Q: The target is a bacterial Gcp-like domain-containing protein, with this sequence: MKKEKITLQLKDNKKVIGSSLWNDENNLSEKLLPEIDKLIRKNKINKENIKLTVKTDIPAGYTTTRIAKSVANAWNYANK

The starting minibinder is: MSEEEKELEELIKKFEKLAKKARKKKKESVAAEIEAFAFVSKNYEELKKTGDLKVYVKVIRGMVKMLEEALE

A: All the structures and binding effects discussed here are computed predictions, and none has been measured.

Q: What does F39Q do, in the binder's second helix?

A: The modelled interface deteriorates sharply. F39 rests against the target's L28, S29 and I67, and with glutamine there the binder has no reliably predicted placement. A polar amide is probably a poor substitute for an aromatic ring on this largely hydrophobic patch.

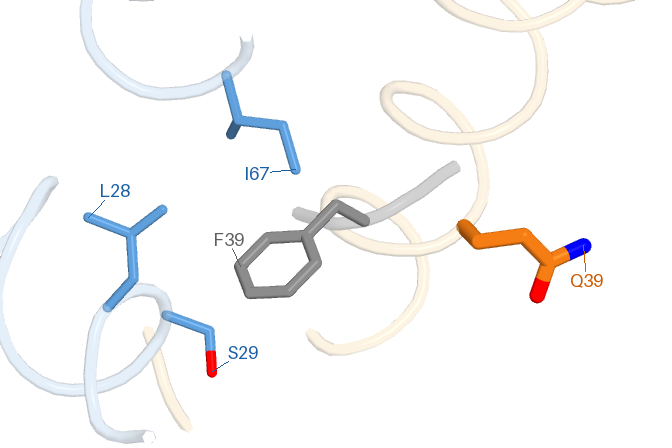
F39Q overlaid on the earlier pose near target L28, S29 and I67, with the old side chain gray, the new one orange and target residues blue. The close-ups each come from a single predicted structure, whose polar contacts are dashed; the description keeps to bonds found in a majority of the models.

Q: What about N43L, one turn along that helix?

A: The modelled interface is essentially unchanged. Leucine keeps the asparagine's contact with target S29 and reaches L33, while binder L47 loses touch with target P34. The added hydrophobic contact brings no net benefit, so the starting design remains the current lead.

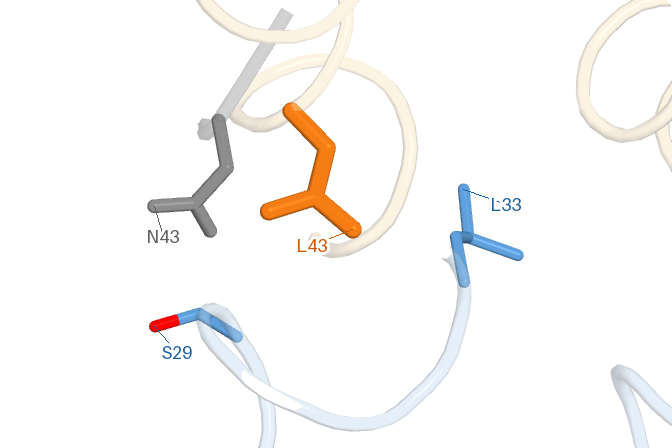
N43L beside target S29 and L33.

Q: How does V55W fare, in the third helix?

A: It makes the modelled interface deteriorate. Valine sits against target I36 and D37. Tryptophan also reaches L33, I40 and W75, and hydrogen-bonds to D37. However, binder L47 shifts from target P34 to D37, and binder K58 leaves target W75. The bulky ring may gain its contacts at its neighbors' expense.

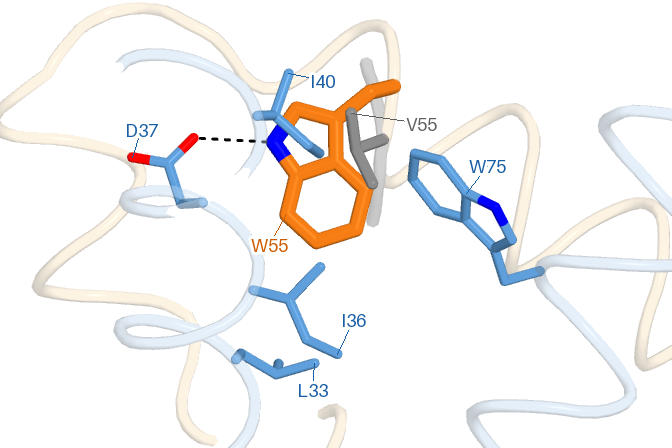
V55W with target L33, I36, D37, I40 and W75, the old binder overlaid on the new pose.

Q: And Y56F, next door?

A: A large deterioration of the modelled interface follows. Y56 lies against target L33, whereas the phenylalanine design cannot be placed with confidence. Only a hydroxyl is removed, and the tyrosine shows no hydrogen bond to the target, so the contacts do not explain this result.

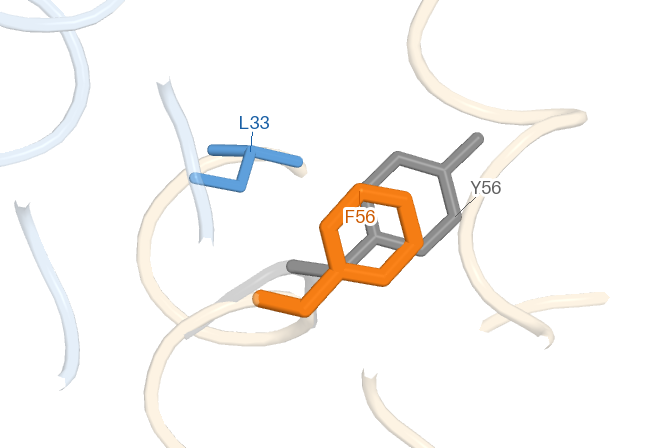
Y56F beside target L33.

Q: What happens with K65M, later in the third helix?

A: The modelled interface improves, and this design becomes the current lead. Lysine touches target Y77, while methionine lies against both Y77 and A78, although binder L47 loses target P34. A flexible, uncharged side chain plausibly suits this aromatic ring and methyl group better than one ending in a positive charge.

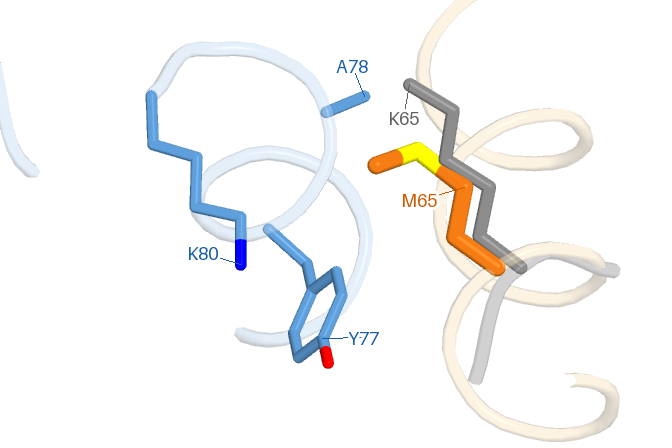
K65M with target Y77, A78 and K80.

Q: With M65 carried forward, what does A32I do in the second helix?

A: It leaves the modelled interface about the same. Alanine only grazes target S70, and isoleucine reaches R66. There is apparently room for the larger group but little to gain, so alanine stays.

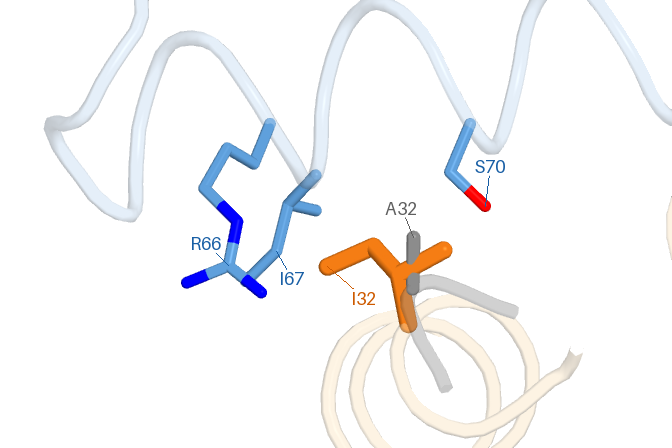
A32I near target R66, I67 and S70.

Q: How about the adjacent mutation, E33H?

A: The modelled interface deteriorates severely, and no dependable pose emerges. E33 has only a marginal contact with target S70, which cannot account for so large an effect. Its negative charge might matter near target R66, but that is conjecture.

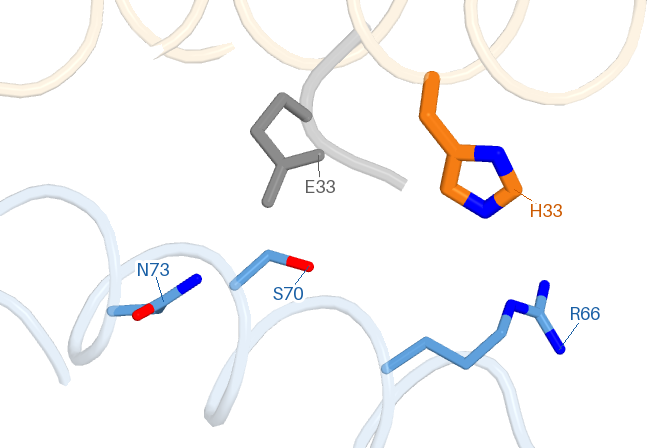
E33H overlaid on the earlier pose near target R66, S70 and N73.

Q: What does F39K do?

A: Here the modelled interface deteriorates greatly. The phenylalanine's fit against target L28, S29 and I67 gives way to an uncertain binder position. Lysine has a long hydrocarbon stem, but, as with glutamine, its polar end probably suits this patch poorly.

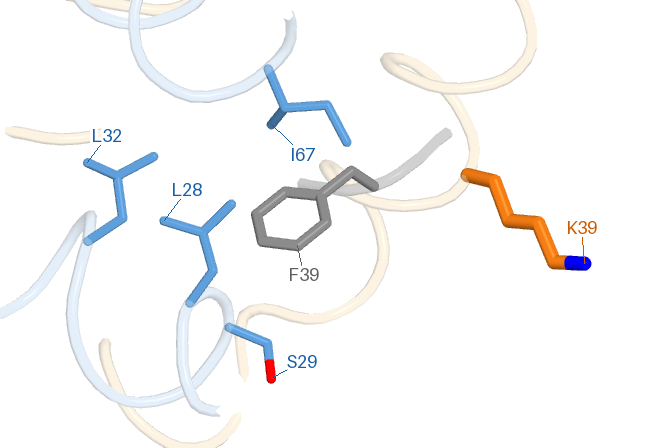
F39K overlaid on the earlier pose near target L28, S29, L32 and I67.

Q: And A36L, in the middle of the second helix?

A: The result is a marked deterioration of the modelled interface. Alanine lightly brushes target I67, S70 and V71. Leucine presses against I67 and S70, but binder V40 loses target L33 and binder M63 loses target A74. The larger side chain may act as a wedge, holding the surfaces apart.

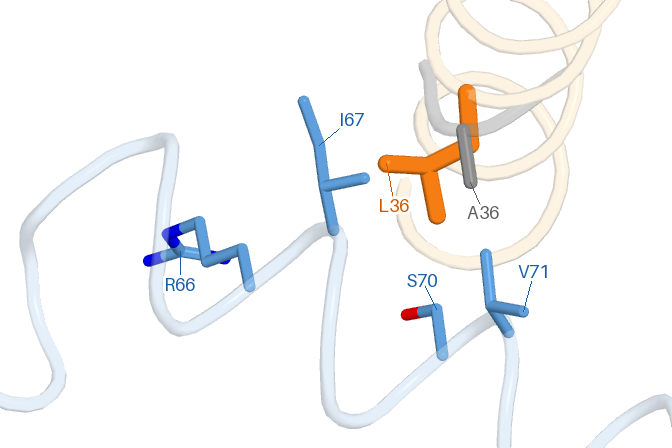
A36L among target R66, I67, S70 and V71.

Q: What comes of N43Q?

A: The modelled interface holds steady. In the current lead, N43 hydrogen-bonds to the backbone of target S29; glutamine keeps that bond and lies closer against the residue. Third-helix contacts reshuffle, with binder V55 gaining target W75 as binder V59 loses it, for example. The mutation is not kept.

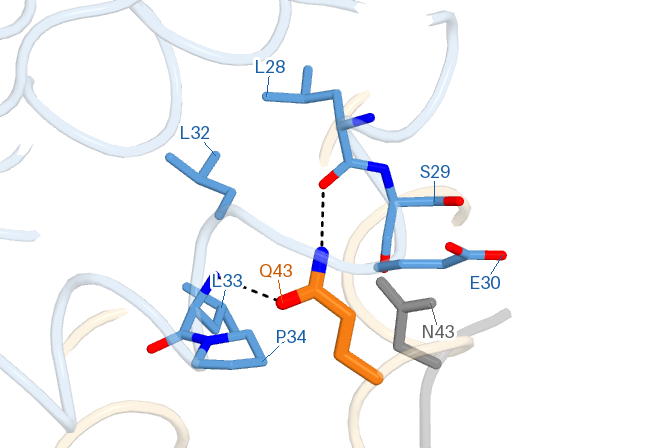
N43Q with target L28, S29, E30, L32, L33 and P34.

Q: What about V40T, also in the second helix?

A: There is little change in the modelled interface. Valine contacts target L33, whereas threonine, similar in shape but bearing a hydroxyl, only skims V71. This design seems able to spare the L33 contact, but the current lead keeps valine.

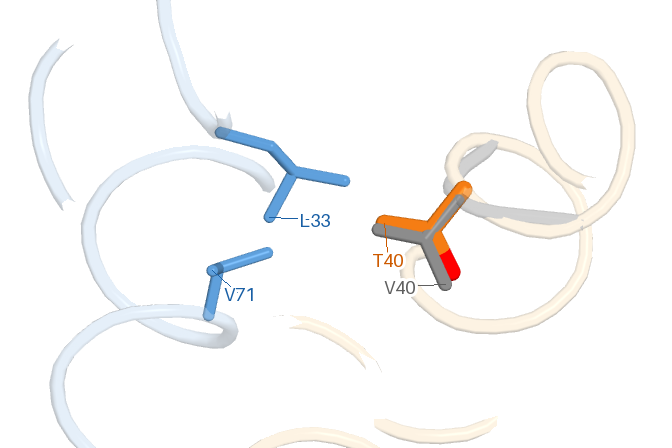
V40T near target L33 and V71.

Q: How does D52M fare, in the loop between the second and third helices?

A: The modelled interface neither improves nor deteriorates appreciably. Aspartate sits near the like-charged target D37 but forms a salt bridge with R41. Methionine gives up both interactions and rests on P34 and D37, while binder M65 loses target A78. Gains and losses may cancel, and D52 stays.

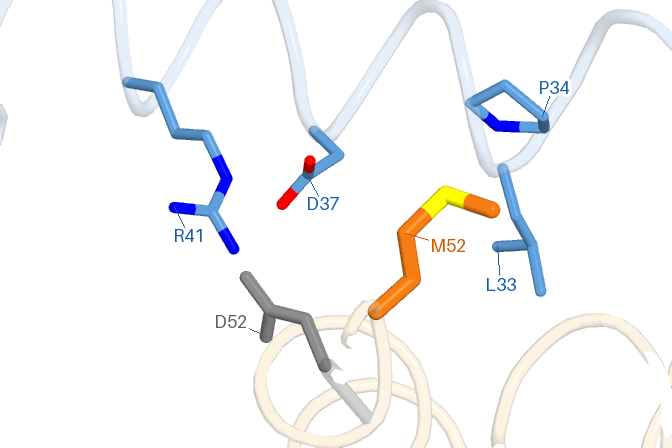
D52M with target L33, P34, D37 and R41.

Q: What does L47K do, toward the end of the second helix?

A: This mutation improves the modelled interface and joins K65M in the current lead. Leucine touches target L33, while lysine makes no lasting contact with the target, so direct contacts do not explain the gain. Perhaps the position is exposed enough to favor a side chain that is comfortable in water.

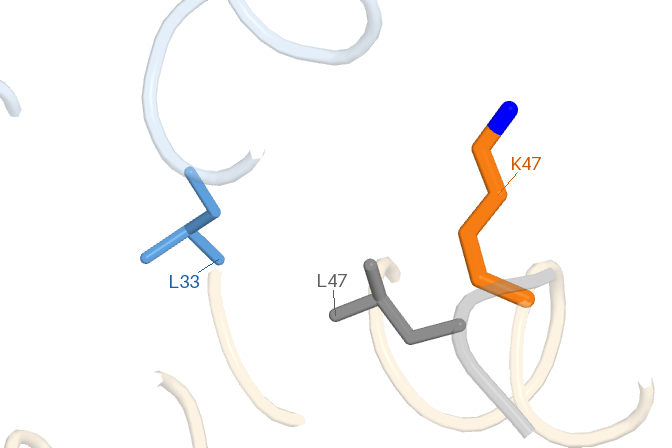
L47K near target L33.

Q: What does F39Q do now that K47 and M65 are in place?

A: Again the modelled interface deteriorates heavily. This time there is a pose to inspect: glutamine retains target S29 and I67 but loses L28, and binder M63 moves from target A74 to V71. That supports the inference that the broad nonpolar ring is needed to cover this patch.

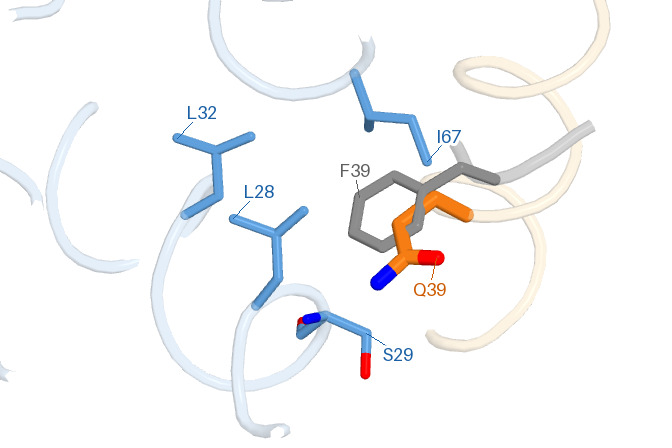
F39Q with target L28, S29, L32 and I67.

Q: And V55I, in the third helix?

A: The modelled interface stays much as it is. In the current lead, valine touches target L33, I36 and D37. Isoleucine keeps I36 and D37, and binder M66 picks up target N73. A little extra bulk appears tolerable here, unlike tryptophan's, but valine is retained.

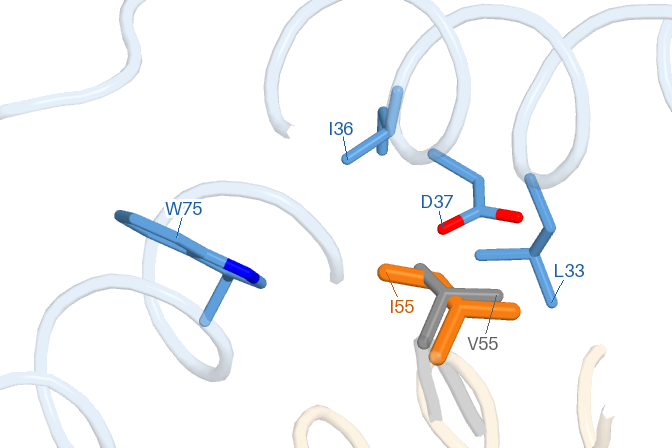
V55I with target L33, I36, D37 and W75.

Q: What about M66L, further along that helix?

A: It makes no real difference to the modelled interface. Both methionine and leucine nestle against target A74 and Y77, suggesting that either medium-sized hydrophobic side chain serves. M66 stays.

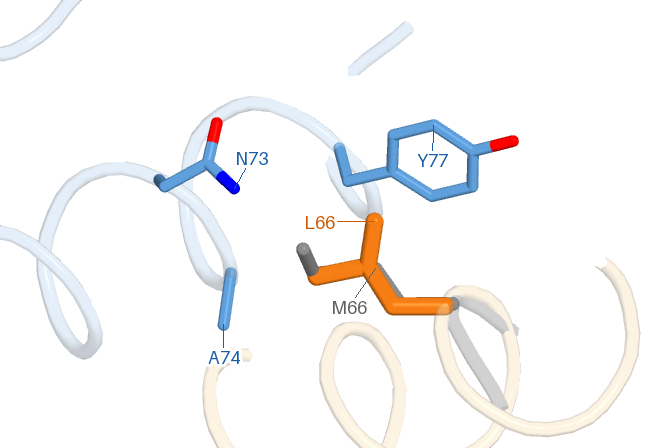
M66L beside target N73, A74 and Y77.

Q: How does A32K fare?

A: The modelled interface deteriorates steeply. Alanine's faint contact with target S70 disappears, and lysine finds no stable partner. Farther away, binder K58 loses target N79 and binder M65 loses target A78. Since isoleucine is tolerated in an earlier design, charge may matter more than size, possibly through repulsion from target R66.

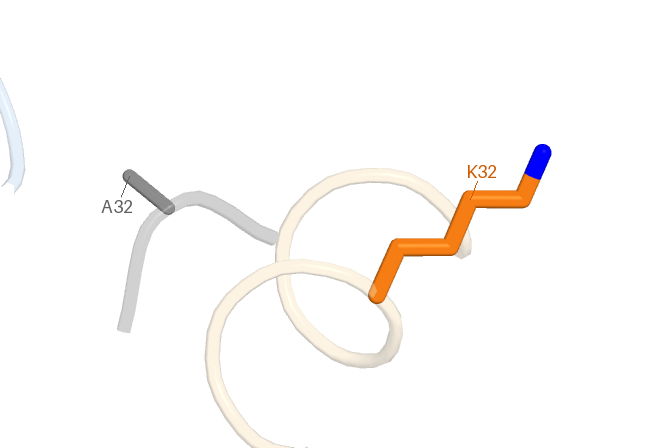
A32K with the old binder overlaid on the new pose and no target residue close enough to be drawn.

Q: What does V40T do in the current lead, with K47 present?

A: This time the modelled interface deteriorates substantially. The local change is as before: valine's contact with target L33 is replaced by a glancing one with V71. The earlier design still has binder L47 against L33, so it may be that one of these hydrophobic contacts can be spared, but not both. A mutation that is harmless in one sequence can be costly in the next.

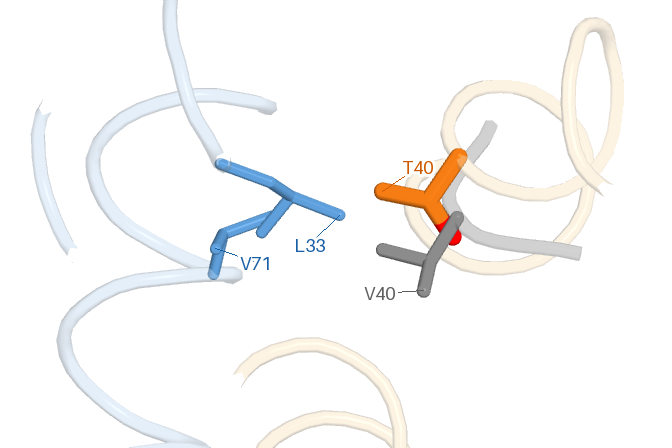
V40T near target L33 and V71.

Q: Which design is best overall?

A: The one carrying L47K+K65M, whose modelled interface is confidently predicted and greatly improved over the start. Its sequence is: MSEEEKELEELIKKFEKLAKKARKKKKESVAAEIEAFAFVSKNYEEKKKTGDLKVYVKVIRGMVMMLEEALE

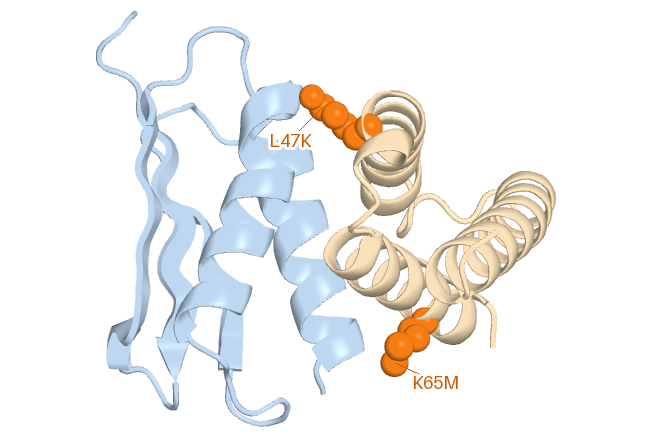
The whole final complex, with the target pale blue, the binder pale orange and the side chains that differ from the start as orange spheres.

Q: What does this target want from a binder?

A: The predictions favor hydrophobic coverage of its helical face by the binder's second and third helices. They favor phenylalanine at binder position 39, against target L28, S29 and I67, and binder V40 and Y56 around target L33, with a compact hydrophobic residue such as valine or isoleucine at 55. Binder V59 meets target V71 and W75, and binder M63 meets A74, though neither position is varied. Around target A74, Y77 and A78, methionine is preferred to lysine at binder position 65, and methionine or leucine works at 66.

Polar contacts complete the modelled interface: binder E35 and D52 form salt bridges with target R66 and R41, and binder N43, K58 and E69 hydrogen-bond to target S29, N79 and Y77, respectively. Of these, positions 43 and 52 tolerate the replacements tried, and the others are untested. At binder position 47, lysine is favored over leucine despite making no persistent contact.

On the binder, the predictions argue against glutamine or lysine at 39, leucine in place of the small A36, tryptophan at 55, lysine at 32, and threonine at 40 once K47 is present. They also favor keeping E33 and the hydroxyl of Y56, for reasons the contacts leave unclear.